Q: Which surface of the target does this binder cover?

A: A mostly helical patch near the C-terminal end of a bacterial short-chain dehydrogenase, where nonpolar side chains lie among several arginines. Every structure and change in binding here comes from computer prediction, not from laboratory measurement.

Q: The target sequence is: MHVVVTGASSGIGEAIAREYFARGASVTLVARRKEHLDRIAGAGAGRAHVVTADLADPNVGWSWVDDAEAALGPIDVLVNNAGIQIVKRATETDWEAAERLLRLDLHVPLHLTTLLLRRMIPRGTGTIVDVASMAALAPTPGMYFYNAAKGGLAAASEGLRAEVKKHGIHVVTVYPGPVTSELEAAGRAAYEDSATTRNVPTGTPEVLARMIADAVEKKRPRVVYPRMYGMARHFPNATRWALDALTPPLKD

The starting binder, a 91-residue minibinder, is: DDDDDEEYYEELGKEFFEWILEVLLEELREAAKNGKSVEELKEQAEDYMNFLEELQKFFGGDSESLDKYMESVKKRFKKGAKEIIEEKKKQ

Predicted complex (target, then binder):
């Protein structure tokens, strides 16, 4: 099995790559920071392929996909995990930063998915994993562009599942809440301190990675983690009402 | 999908109510520690009770079990809030 993981150099992406190496898979690791990727590739015992690329750069082509298939065989699973987060007032967010977020978190996974589907559909097999966000289900004040990108990705992922099922293609839509990372801590720190921010149910990248790999194997349609965030799917009005009331202001 | 199961739905609701309870009590403790008066704490506790009552309405009619659980959560909030206010009175 050949798995491609975007954003593989840290956090959720790193945990997914390590989980698949532990399951004996071959993994293509895609991210900007070669040193971090090489460290993770060491866990692959010769089953790793490293792609150093800034996927948010429109001048970076897709030739690395051909290189990855030449190195490790046909791609069986694409994990769209690369992304950035901006926690800031919408009017204070630099447009170039916002455009980069929209490109990396939305444009890139949509584009790469369509490229790989053109290869997977004739083969009659393949899996797309879209790492969206809890923000797609319960948009958080202070995350305007992130909410837009992850909302769009989740909607596209959900609709795609039914569209490609007849071709033997499976789609897993992932709705992570907070998981332990430097990015999560930095995002939380942008808000005023409160019992809400101190008590946010927070998971680990390793548990999420196992849940994602299990969902791919068992052909489950969705992963929601931590578990309580399933409230946003089941009780969207209550969740939005409570979040609007309990989310503290952004710091000045 | 497990999230259509009545038992799964009720479990999620209970977990959510427990999280809300902990958040509201922690906010009230912080207010007491940060110098709010006994009268201000009583007002804040009443606002939080009204919040819990409004939240309960979103689940009303969906499950008798969740309604009973929400009544338990409201009683536990009242007890916890009373303890926080009584501690403040002794200072």
């Amino acid at each position: 099995m050949h798995v491609v993981v975007t954003g593989a150099s840290s956090g959720i992406g790193e945990a997914i790559a390590r989980e698949y190496f532990a399951r004996g898979a071959s993994v293509t690791l895609v991210a900007r920071r070669k040193e971090h990727l090489d460290r993770i590739a060491g866990a692959g015992a010769g089953r790793a392929h490293v792609v150093t690329a800034d996927l948010a750069d429109p001048n970076v082509g897709w030739s690395w996909v051909d290189d990855a298939e030449a190195a490790l065989g046909p791609i069986d699973v694409l994990v769209n995990n690369a992304g950035i987060q901006i926690v800031k007032r919408a009017t204070e967010t630099d447009w170039e930063a916002a455009e980069r977020l929209l490109r990396l978190d939305l444009h890139v996974p949509l584009h790469l998915t369509t490229l790989l589907l053109r290869r997977m559909i004739p083969r009659g097999t393949g899996t797309i994993v879209d790492v969206a966000s809890m923000a797609a289900l319960a948009p958080t004040p202070g995350m305007y562009f992130y909410n837009a990108a992850k909302g769009g990705l989740a909607a596209a992922s959900e609709g795609l599942r039914a569209e490609v099922k007849k071709h033997g293609i499976h789609v897993v839509t992932v709705y992570p809440g907070p998981v332990t990372s430097e990015l999560e801590a930095a995002g939380r720190a942008a808000y005023e301190d409160s019992a809400t921010t101190r008590n946010v149910p927070t998971g680990t990248p390793e548990v999420l990675a196992r849940m994602i790999a299990d969902a791919v194997e068992k052909k489950r349609p969705r992963v929601v983690y931590p578990r309580m965030y399933g409230m946003a799917r089941h009780f969207p009005n209550a969740t939005r009402w409570a979040l609007d009331a309990l989310t503290p202001p952004l710091k000045d | 999908d497990d999230d259509d199961d009545e038992e799964y739905y009720e479990e999620l609701g209970k977990e959510f109510f427990e999280w809300i309870l902990e958040v509201l009590l922690e906010e009230l403790r912080e207010a007491a520690k940060n110098g709010k008066s006994v009268e201000e704490l009583k007002e804040q506790a009443e606002d939080y009770m009204n919040f819990l009552e409004e939240l309960q309405k979103f689940f009303g009619g969906d499950s008798e079990s969740l309604d009973k659980y929400m009544e338990s959560v409201k009683k536990r909030f009242k007890k916890g809030a009373k303890e926080i206010i009584e501690e403040k009175k002794k200072q």

Binder L12, in the first helix, lies against target R227, G230 and M231. If I introduce L12I, does binding go down?

A: No, it is predicted to go up, and this mutant becomes the running best. I12 keeps G230 and M231 but trades R227 for M228, while binder W19 picks up target L243. Isoleucine branches closer to the backbone, which may suit this nonpolar spot better.

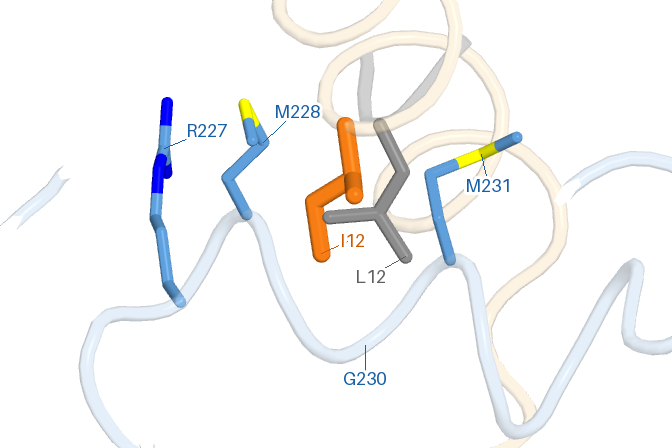
L12I beside target R227, M228, G230 and M231, with the old side chain gray, the new one orange and target residues blue. These views use one predicted model apiece and draw its polar contacts as dashes; some don't hold up in repeat predictions, and the text doesn't count them.

Q: Binder F58, in the second helix, rests on target N237, A238 and W241. Tell me what F58M does to affinity.

A: It lowers predicted affinity, so F58 stays. Methionine keeps A238 and W241 but loses N237. Elsewhere, binder W19 loses target L243 and binder D4 gains a salt bridge to target R233. A flat ring probably covers this surface better than a flexible chain.

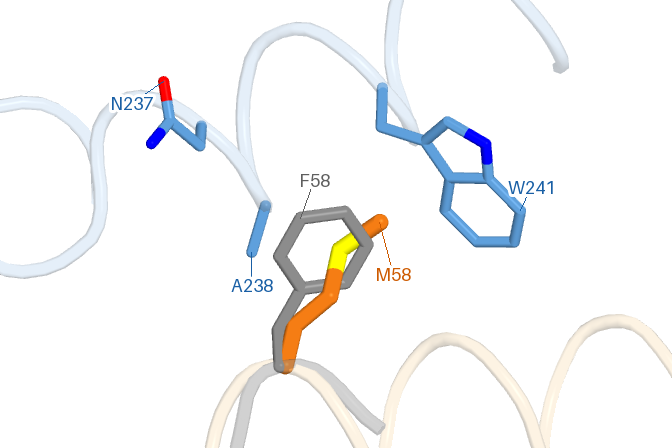
F58M with target N237, A238 and W241.

Q: Binder E22 only grazes target N199. Imagine a version differing from the running best only by E22K. How would its affinity compare?

A: It is predicted to be higher, and K22 is carried forward. The lysine lies along N199 and hydrogen-bonds to it. Its reach and its ability to donate a hydrogen bond, which glutamate lacks, plausibly explain the gain.

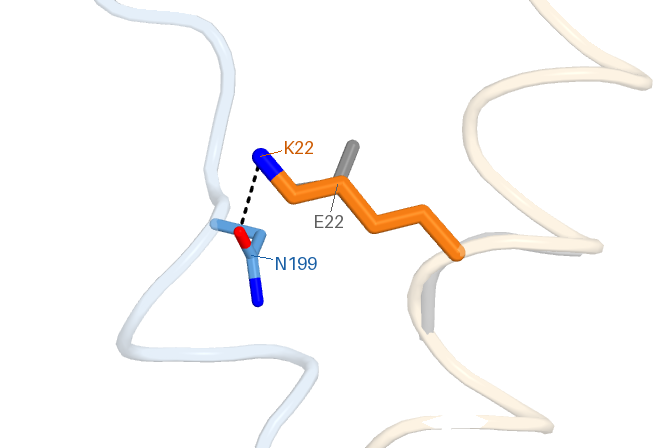
E22K with target N199.

Q: Binder E11 forms a salt bridge with target R227. Is the interaction likely to be reinforced by E11G?

A: No, it is predicted to be badly undermined, so E11 stays. Glycine hardly reaches R227, and neighboring I12 shifts from target M228 toward G230. Glycine both removes the charge and tends to loosen a helix, and either could contribute.

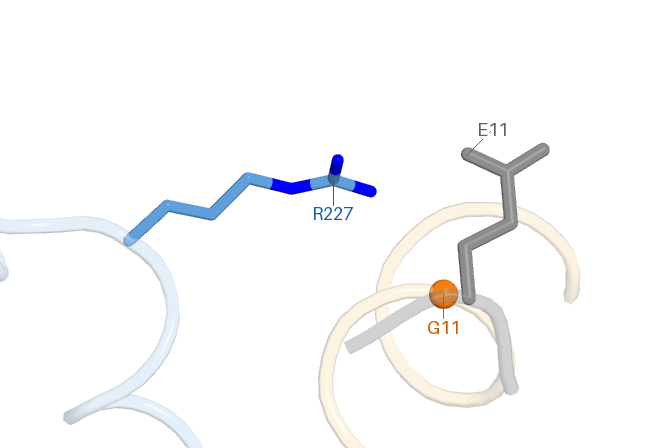
E11G with target R227.

Q: Binder E26 touches target A195, forms a salt bridge with R198 and hydrogen-bonds to N199. How would you describe the impact of E26V on binding?

A: Negative, according to the prediction, so the substitution is dropped. Valine retains only the A195 contact. The likely cost is the carboxylate, whose polar partnerships a nonpolar side chain cannot replace.

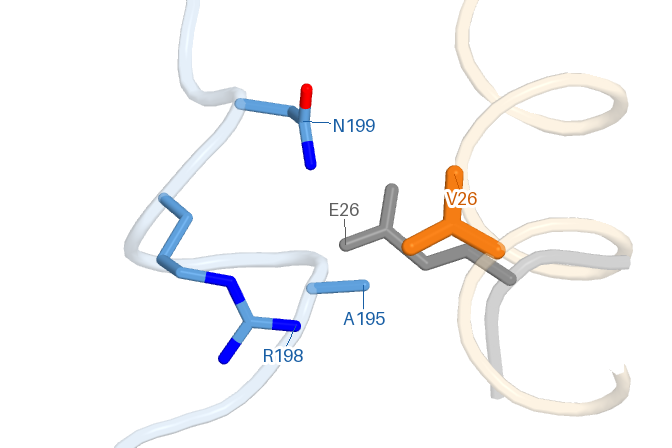
E26V with target A195, R198 and N199.

Q: Binder Y9 rests against target H234, while binder E46, in the second helix, has no lasting target contact. Assess whether Y9I+E46K is likely to gain or lose affinity.

A: It is predicted to gain, and both substitutions join the running best. I9 touches F235 as well as H234, binder I12 settles against target G230, and K46 makes no lasting contact. Better nonpolar packing at position 9 is a plausible reason, but the substitutions arrive together, so neither can take the credit.

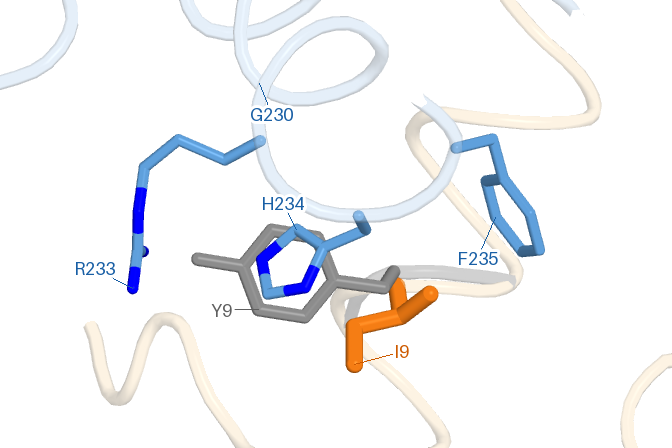
Y9I with target G230, R233, H234 and F235.

Q: Binder D4, in the N-terminal loop, just brushes target R233 and H234. If I introduce D4N, does binding go down?

A: No, it holds about steady in the prediction, and D4 is kept. Asparagine has no persistent target contact. The aspartate's marginal contacts apparently contribute little.

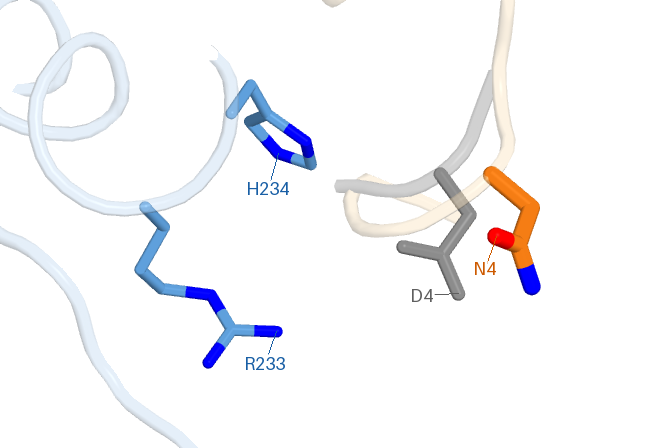
D4N with target R233 and H234.

Q: Back to binder E11 and its salt bridge with target R227. Tell me what E11D does to affinity.

A: It leaves predicted affinity roughly unchanged, and E11 remains. The shorter aspartate scarcely reaches R227, so the salt bridge itself looks dispensable. The large loss with glycine may instead reflect a loosened helix or the removal of negative charge near the arginine.

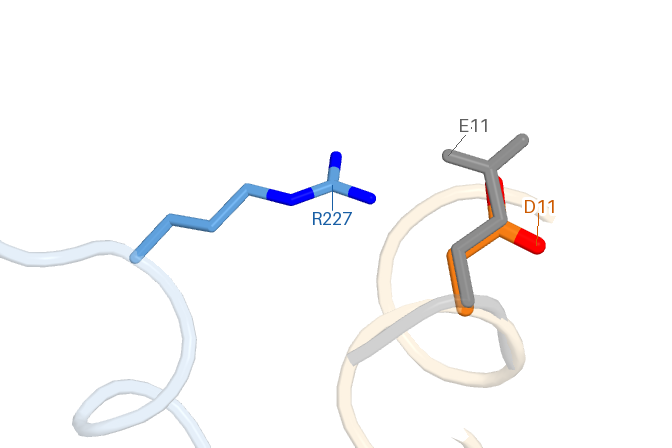
E11D with target R227.

Q: Binder E26 engages target A195, R198 and N199, and binder L55 leans on target W241. How would a version differing only by E26R+L55A compare in affinity?

A: Its predicted affinity is far lower, and neither substitution is kept. R26 hydrogen-bonds to N199 but loses A195 and R198, while A55 still touches W241. Binder K22 loses its hold on N199, and binder W19 its packing there. Arginine may be repelled by target R198 and disturb its neighbors, and alanine offers less nonpolar surface, but this mutant cannot separate those effects.

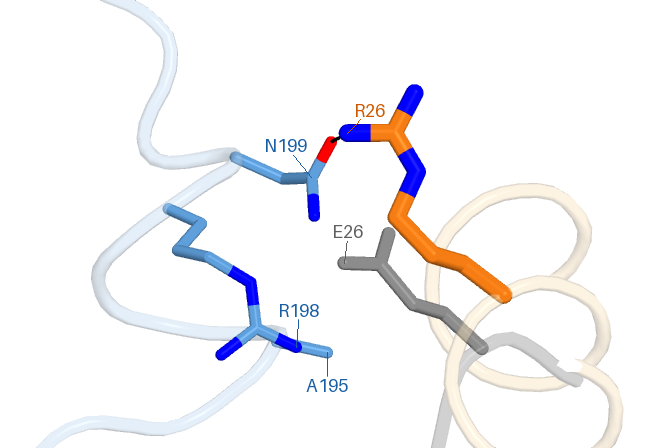
E26R with target A195, R198 and N199.

Q: Binder E10, in the first helix, has no stable target contact. Is the interaction likely to be reinforced by E10V?

A: No, the prediction leaves it about as it is, and E10 stays. Valine makes no stable contact either, which probably explains the indifference.

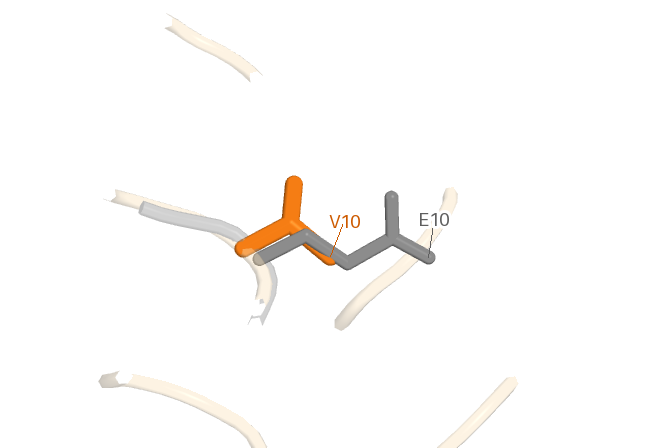
E10V, with no target residue close enough to be drawn.

Q: Binder E54 lies against target W241. How would you describe the impact of E54M on binding?

A: Negative, as modelled, so E54 is retained. Methionine still touches W241, binder L55 gains target A238, and binder W19 loses its packing with target N199. These small shifts do not clearly explain the loss.

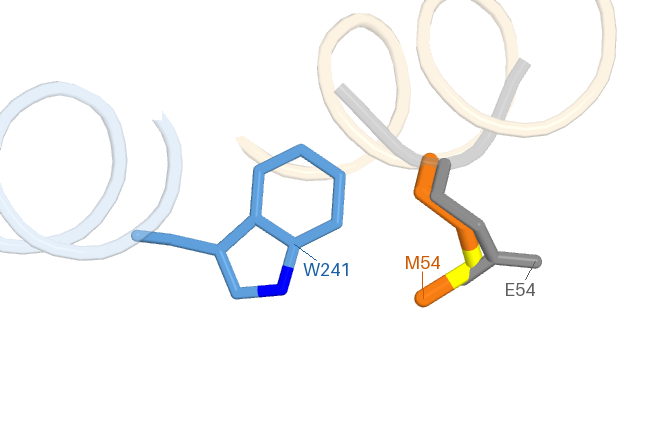
E54M with target W241.

Q: Binder I9 sits against target H234 and F235. Assess whether I9S is likely to gain or lose affinity.

A: It is predicted to lose affinity, so I9 stays. Serine still touches both residues, and binder F16 gains target A242. A small polar side chain probably buries less of those rings than isoleucine does. Since the design with the larger tyrosine also fares less well, shape may matter along with size, though that comparison includes E46K.

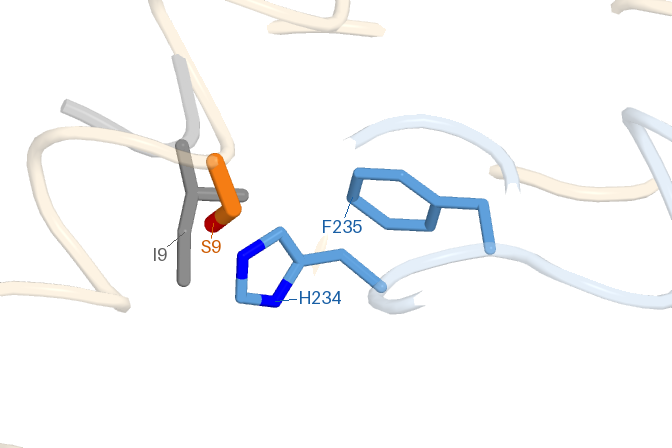
I9S with target H234 and F235.

Q: Binder E30 forms a salt bridge with target R198. If I introduce E30L, does binding go down?

A: No, predicted binding is about the same, and E30 is kept. Leucine lies against R198, while binder W19 loses its packing with target N199. The new nonpolar contact may offset the lost salt bridge, or that bridge may matter little with binder E26 also available to R198.

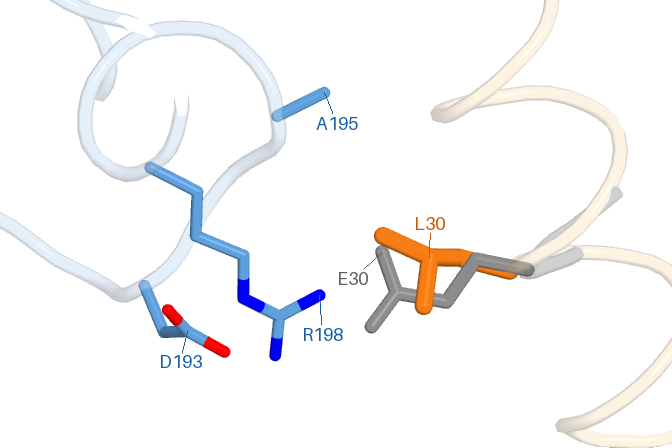
E30L with target D193, A195 and R198.

Q: Binder F16 nestles against target M228 and M231, and binder E27 touches target A195 and hydrogen-bonds to its backbone. Tell me what F16M+E27D does to affinity.

A: It lowers predicted affinity sharply, and both substitutions are discarded. M16 still meets both methionines, and binder E15 gains contact with M228. D27 touches A195 but loses the hydrogen bond, probably because it is shorter. That loss, the missing aromatic ring, or both could be responsible.

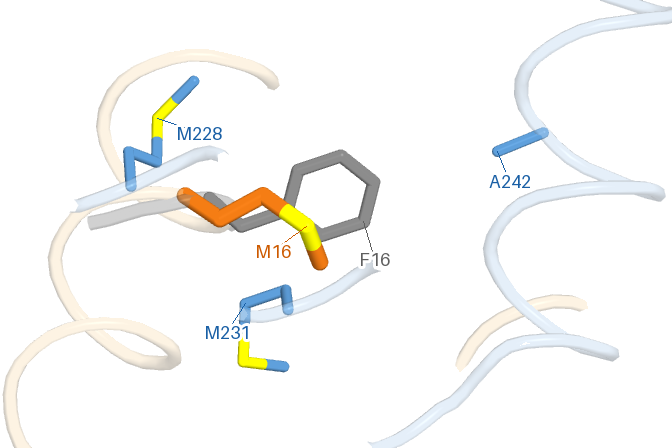
F16M with target M228, M231 and A242.

Q: Which design comes out best overall?

A: The one carrying Y9I+L12I+E22K+E46K. Its predicted binding is far better than that of the starting binder, and its interface is modelled with confidence.

Its sequence is: DDDDDEEYIEEIGKEFFEWILKVLLEELREAAKNGKSVEELKEQAKDYMNFLEELQKFFGGDSESLDKYMESVKKRFKKGAKEIIEEKKKQ

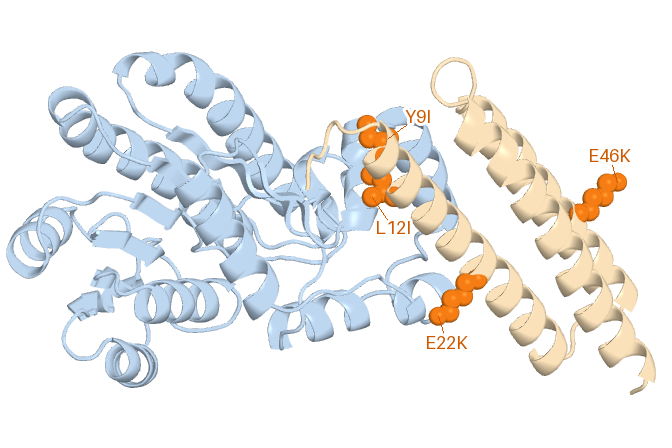
The final complex, with the target pale blue, the binder pale orange and the side chains that differ from the start as orange spheres.

Q: What does this target want from a binder?

A: The predictions favor a nonpolar core with polar partners at its edge. On the binder's first helix, they favor isoleucine at 9 against target H234 and F235, and at 12 against target G230 and M231. Binder F16 covers target M228 and M231, and binder W19 spans target T196, P201, M228 and L246. Binder F51, L55 and F58 gather around target W241, with phenylalanine preferred to methionine at 58, while binder F59 meets target M231, F235 and A238. W19, F51 and F59 are never varied, so their importance is inferred from contacts alone.

At the edge, the predictions favor binder K22 for target N199, binder E26 for target R198 and N199, and either acidic residue at binder position 11, near target R227. Binder positions 4, 10 and 30 tolerate the substitutions tried. The computed outcomes argue against glycine at 11, serine at 9, valine at 26 and methionine at 54 or 58, and strongly against E26R+L55A and F16M+E27D as pairs.